Target, a putative secreted protein (Por secretion system target) from Chryseobacterium, or possibly one domain of it: MKNSCAETFSKTITIGSLGTADMKVQPELTFYPNPVKDFCHIKSKEKIKDIMVYDMAQRKLSDWKSLHTYDIQLDFSTYSKGVYMISILYENDRRESIKIMVK

Starting antibody Fv, numbered sequentially along each chain: VH: EVQLVESGGGLVQPGGSLRLSCATSGFTSNYDWSSWVRQAPGKGLVWIGEVNSDGDIINYTPSLKDQFTISRDNAKNTLYLQMNSLRAEDTAVYYCTRNDHDGYILRSGLFTYWGQGTLVTVSS VL: DIQMTQSPSSLSASVGDRVTITCRASQDIRKALNWYQQKPGKAPKLLIYYADKLQSGVPSRFSGSGSGTDFTFTISSLQPEDIATYYCQQRRKPPWTFGQGTKLEIK

Every structure and every effect on binding described here comes from computation, not experiment.

## Mutant 1: heavy 30, 104 and 107

Heavy N30 has no stable contact. In CDR-H3, heavy Y104 rests against target L67, T69 and I72, its backbone hydrogen-bonded to target Q73, and heavy R107 lies against target D75. What does heavy N30S + Y104G + R107M do?

Result: It scores above the starting design and becomes the running best. Heavy G104 keeps only the backbone bond, heavy M107 touches target F39 and D75, and heavy S30 meets target S66. Heavy L106 also reaches target I72, so the loop may fit more closely without the ring, though no swap is tested alone.

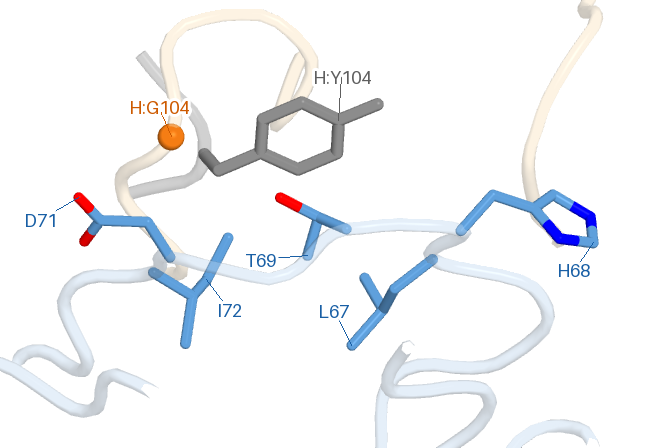
Heavy Y104G near target L67, T69 and I72, with the old side chain gray, the new orange and target residues blue. These views use one predicted model apiece and draw its polar contacts as dashes; a bond that most other predictions lack is treated as absent in the text.

## Mutant 2: heavy 53 and 106, light 30

Heavy S53 hydrogen-bonds to target D63, heavy L106 nestles among target W64, L67, I72 and L74, and light R30 forms a salt bridge with target D38. How does heavy S53G + L106V + light R30K fare?

Result: It scores below the running best. Heavy G53 only grazes target D63, light K30 has no lasting contact, and heavy V106 misses target L67. Valine is probably too short to fill this hydrophobic pocket, but any of these losses could matter.

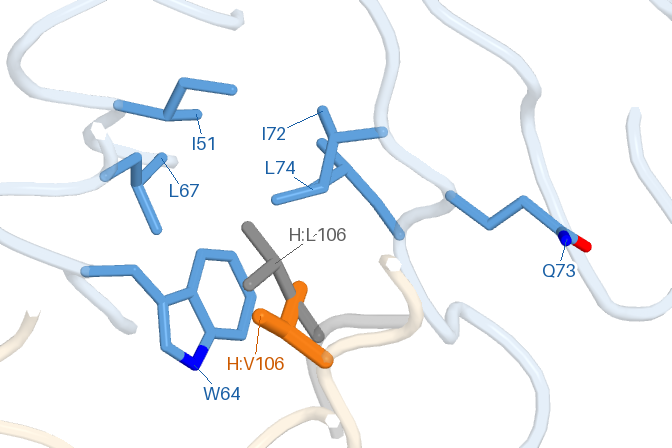
Heavy L106V among target W64, L67, I72 and L74.

## Mutant 3: heavy 52, 54 and 57

In CDR-H2, heavy N52 hydrogen-bonds to target D63, heavy D54 pairs with target K60 and K65, and heavy I57 leans on target K60 and L61. What follows from heavy N52I + D54H + I57T?

Result: The mutant scores far below the running best, and no reliable binding arrangement is predicted. Removing a hydrogen-bonding amide, a complementary charge and a hydrophobic surface together probably undoes this loop's hold.

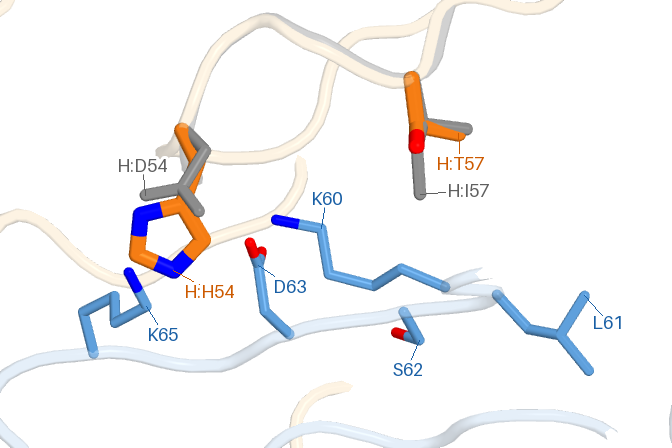
Heavy D54H + I57T laid onto the earlier pose, near target K60, L61, D63 and K65.

## Mutant 4: heavy 31 and 53

Heavy Y31 just brushes target W64 and K65, while heavy S53 bonds to target D63 through both side chain and backbone. Where does heavy Y31D + S53A land?

Result: It scores above the running best and replaces it. Heavy D31 makes a backbone-to-backbone hydrogen bond with target K65, and heavy A53 keeps its backbone bond to target D63. The serine hydroxyl seems dispensable, and shedding a little-used ring may let CDR-H1 settle closer.

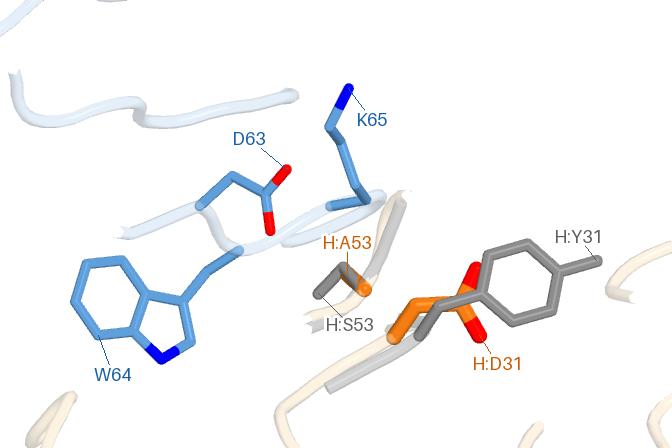
Heavy S53A + Y31D beside target D63, W64 and K65.

## Mutant 5: heavy 32, light 94

Heavy D32 touches and hydrogen-bonds to target W64, whereas light P94 has no regular partner. What is the effect of heavy D32G + light P94L?

Result: This pair scores above the running best and is carried forward. Heavy G32 hardly meets target D63 and W64, and light L94 stays clear of the target. Light R30 adds a bond to the backbone of target S77, but the contacts do not clearly explain the gain.

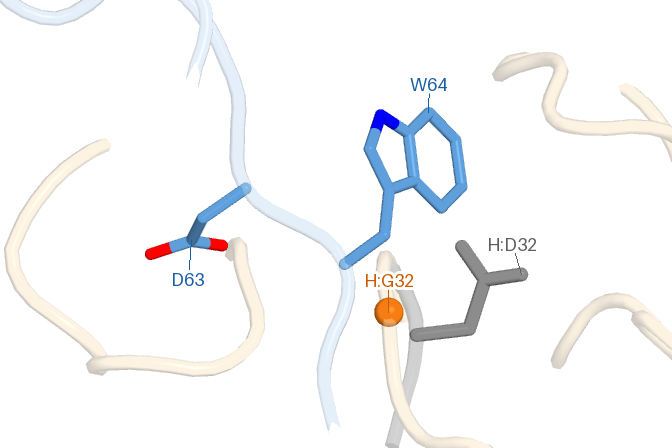
Heavy D32G next to target D63 and W64.

## Mutant 6: heavy 106, light 96

Heavy L106 now contacts target I51, W64, L67, I72 and L74, and light W96 rests on target T78. How does heavy L106H + light W96S compare?

Result: It scores far below the running best. Heavy H106 keeps the backbone bonds to target Q73 and D75 but loses target I51, L67 and L74, while light S96 lets go of target T78. A flat, polar ring probably suits the pocket poorly.

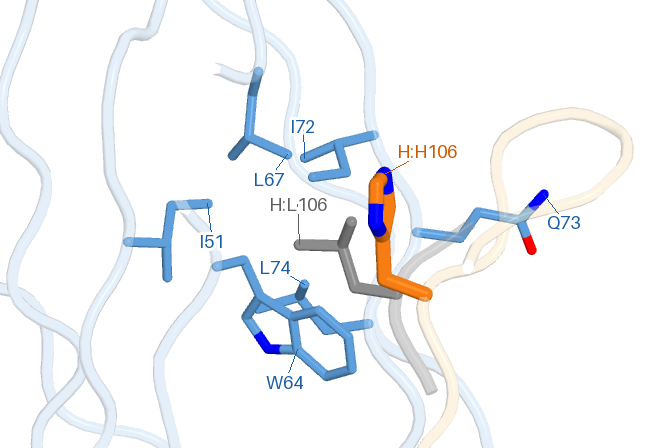
Heavy L106H among target I51, W64, L67, I72 and L74.

## Mutant 7: heavy 28, light 30 and 92

Heavy T28 makes no consistent contact. Light R30 pairs with target D38 and bonds to the backbone of target K37 and S77, and light R92 also bonds to the latter. What happens with heavy T28E + light R30E + R92P?

Result: The combination scores below the running best. Light E30 gains a salt bridge with target K37 but sits near the like charge of target D38. Light P92 skims target S77 and T78, and heavy E28 finds no partner. Repulsion and sparse contact at light 92 may both contribute.

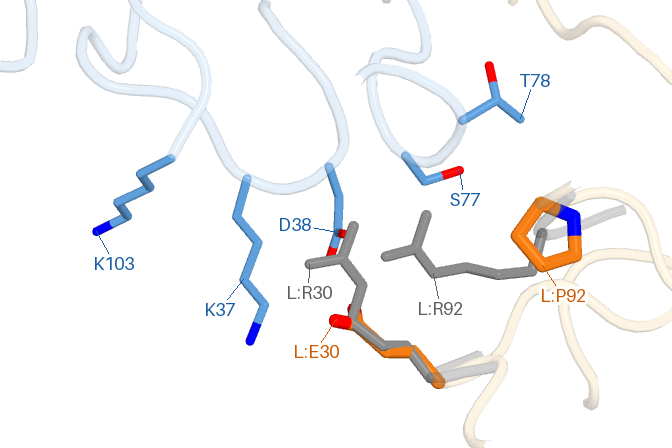
Light R30E + R92P near target K37, D38, S77 and T78.

## Mutant 8: heavy 30, 53 and 105

Heavy S30 touches target L67, heavy A53 bonds through its backbone to target D63, and heavy I105 lies on target Q73. What comes of heavy S30D + A53P + I105Y?

Result: It scores below the running best, although heavy Y105 reaches target F39 and hydrogen-bonds to target Q73. Proline has no backbone NH to offer target D63, heavy D30 leaves target L67, and heavy D31 loses its backbone bond to target K65. These losses plausibly outweigh the additions.

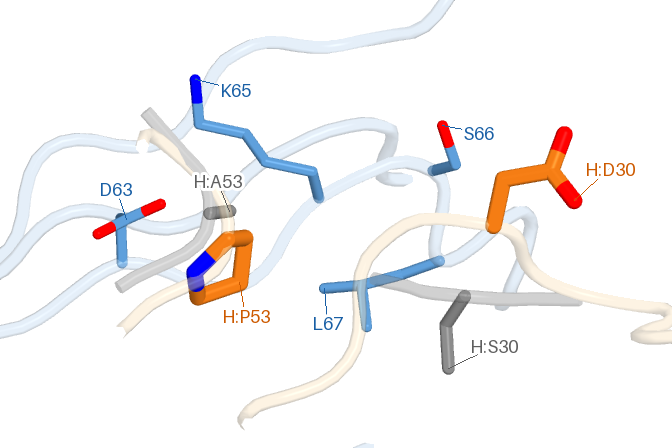
Heavy A53P + S30D near target D63, K65 and L67.

## Mutant 9: heavy 103, light 30 and 92

Heavy G103 grazes target D71. Light R30 still engages target K37, D38 and S77, and light R92 bonds to the backbone of target S77. How does heavy G103N + light R30P + R92F do?

Result: It scores above the running best and takes its place. Heavy N103 and light P30 make no stable contact, but light F92 rests on target T78, and heavy I105 and light K53 meet target F39. The new packing may repay the lost polar bonds, and light R30 is evidently not essential.

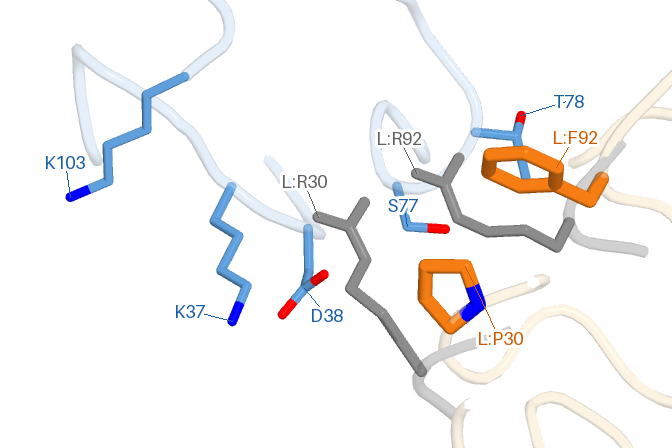
Light R30P + R92F near target K37, D38, S77 and T78.

## Mutant 10: heavy 57, light 92

Heavy I57 sits against target K60 and L61, and light F92 against target T78. What does heavy I57F + light F92Y change?

Result: The mutant scores far below the running best, and the antibody shifts on the target. Heavy F57 ends up against target T30, light Y92 loses contact, and CDR-H1 gives up its bonds to target S62 and K65. Added bulk at either position may be hard to accommodate.

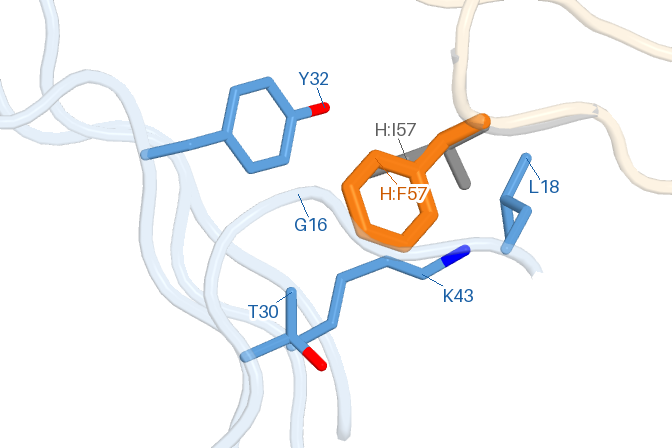
Heavy I57F near target T30 and Y32, with the old binder laid onto the new pose.

## Mutant 11: heavy 53 and 106

Heavy A53 lies against target K65 and bonds to target D63, while heavy L106 fills the pocket beside target W64. What about heavy A53F + L106Y?

Result: It scores far below the running best, with no dependable model of the complex. Both swaps put large rings into close-fitting places, so crowding is a reasonable guess.

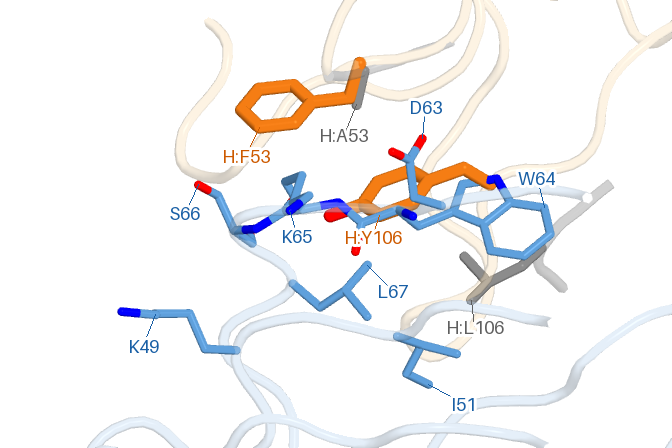
Heavy L106Y + A53F laid onto the earlier pose, near target I51, W64, K65 and L67.

## Mutant 12: heavy 106, light 50

Heavy L106 occupies its pocket, and light Y50 hydrogen-bonds to target D38 while touching target F39. With heavy A53 left alone, how does heavy L106Y + light Y50F fare?

Result: This too scores far below the running best. The antibody moves, and neither new residue holds a contact. Tyrosine may be too large for the pocket, though light F50 also lacks the hydroxyl that bonded to target D38.

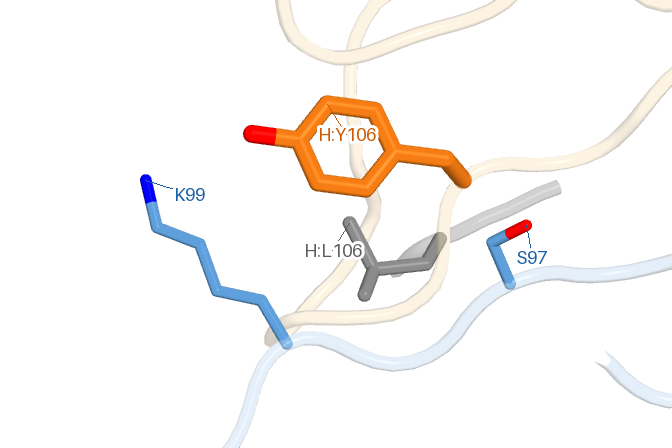
Heavy L106Y near target S97 and K99, with the old binder laid onto the new pose.

## Mutant 13: heavy 106, light 50 and 91

Besides heavy L106 in the pocket and light Y50 at target D38 and F39, light R91 forms a salt bridge with target D75. Where does heavy L106F + light Y50H + R91K stand?

Result: It scores far below the running best and yields no trustworthy pose. Phenylalanine stays hydrophobic and lysine stays positive, so shape and reach probably matter too, although the swaps cannot be judged separately.

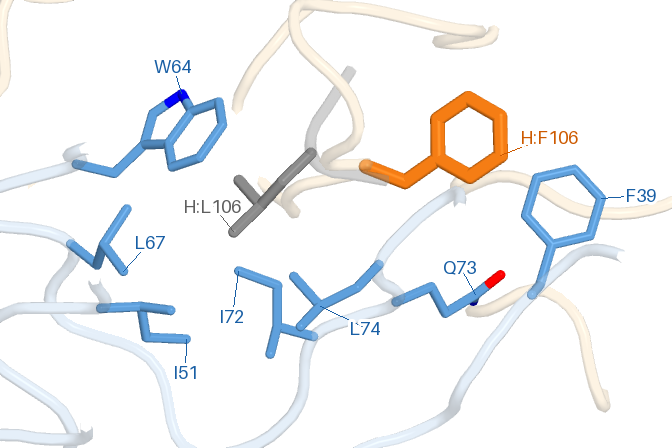
Heavy L106F with target I51, W64, L67, I72 and L74.

## Mutant 14: heavy 32 and 105

Heavy G32 lightly brushes target D63 and W64, and heavy I105 lies across target F39 and Q73. What does heavy G32L + I105K bring?

Result: The pair scores far below the running best. Heavy K105 keeps those contacts and adds a hydrogen bond to target Q73, but heavy L32 only grazes target K65. CDR-H1 loses its hold on target S62 and L67 and its backbone bond to target K65, suggesting that leucine distorts the loop.

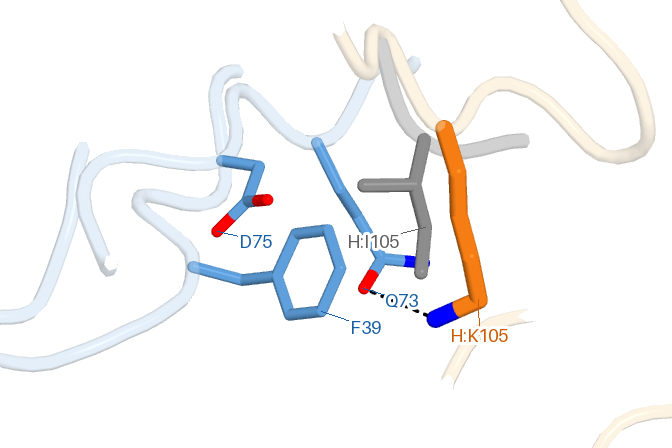
Heavy I105K beside target F39, Q73 and D75.

## Mutant 15: heavy 104 and 105, light 92

Heavy G104 bonds to the backbone of target Q73, heavy I105 covers target F39 and Q73, and light F92 touches target T78. How does heavy G104Y + I105T + light F92R, which restores two starting residues, compare?

Result: It scores far below the running best. Heavy Y104 regains target T69 and I72, heavy T105 hydrogen-bonds to target Q73, and light R92 bonds to the backbone of target S77. Packing on target T78 and Q73 is lost, as is light K53's contact with target F39, and the additions apparently do not compensate.

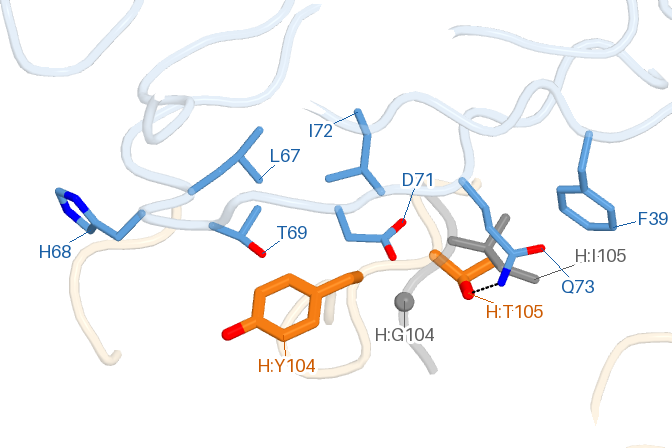
Heavy G104Y + I105T near target F39, T69, I72 and Q73.

## The overall best

Mutant 9 is the best design and scores far above the start, with a confidently predicted interface. It carries heavy N30S + Y31D + D32G + S53A + G103N + Y104G + R107M and light R30P + R92F + P94L.

Final sequence: VH: EVQLVESGGGLVQPGGSLRLSCATSGFTSSDGWSSWVRQAPGKGLVWIGEVNADGDIINYTPSLKDQFTISRDNAKNTLYLQMNSLRAEDTAVYYCTRNDHDNGILMSGLFTYWGQGTLVTVSS VL: DIQMTQSPSSLSASVGDRVTITCRASQDIPKALNWYQQKPGKAPKLLIYYADKLQSGVPSRFSGSGSGTDFTFTISSLQPEDIATYYCQQRFKLPWTFGQGTKLEIK

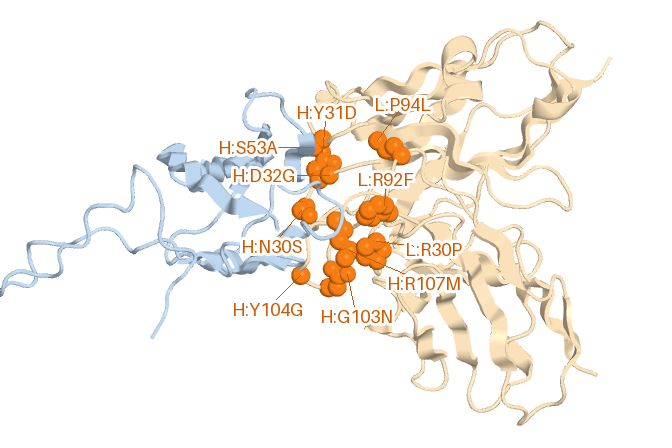
The final complex, with the target pale blue, the binder pale orange and side chains that differ from the start as orange spheres.

## What this target wants

The predictions favor a CDR-H3 whose backbone pairs with target Q73 and D75, with leucine at heavy 106 filling the pocket of target I51, W64, L67, I72 and L74. Every mutant with valine, histidine, tyrosine or phenylalanine there scores lower, though each carries other swaps. Alongside, they favor glycine at heavy 104 and hydrophobic heavy I105 and M107 against target F39.

Along target K60 to K65, the favored pattern is heavy W33 on target S62 and W64, heavy H101 on target W64, heavy N52 bonded to target D63, acidic heavy D54 and D56 facing the lysines, and heavy I57 on target L61. Small residues suit heavy 32 and 53, and the backbones of heavy 31 and 53 should stay free to hydrogen-bond. The light chain contributes Y50 at target D38 and F39, R91 at target D75 and F92 at target T78.

The predictions argue against rings at heavy 106, bulk at heavy 32, 53 or 57, and proline at heavy 53. Nor do they favor trading heavy I105 for a hydrogen bond to target Q73, since every mutant that gains this bond scores lower.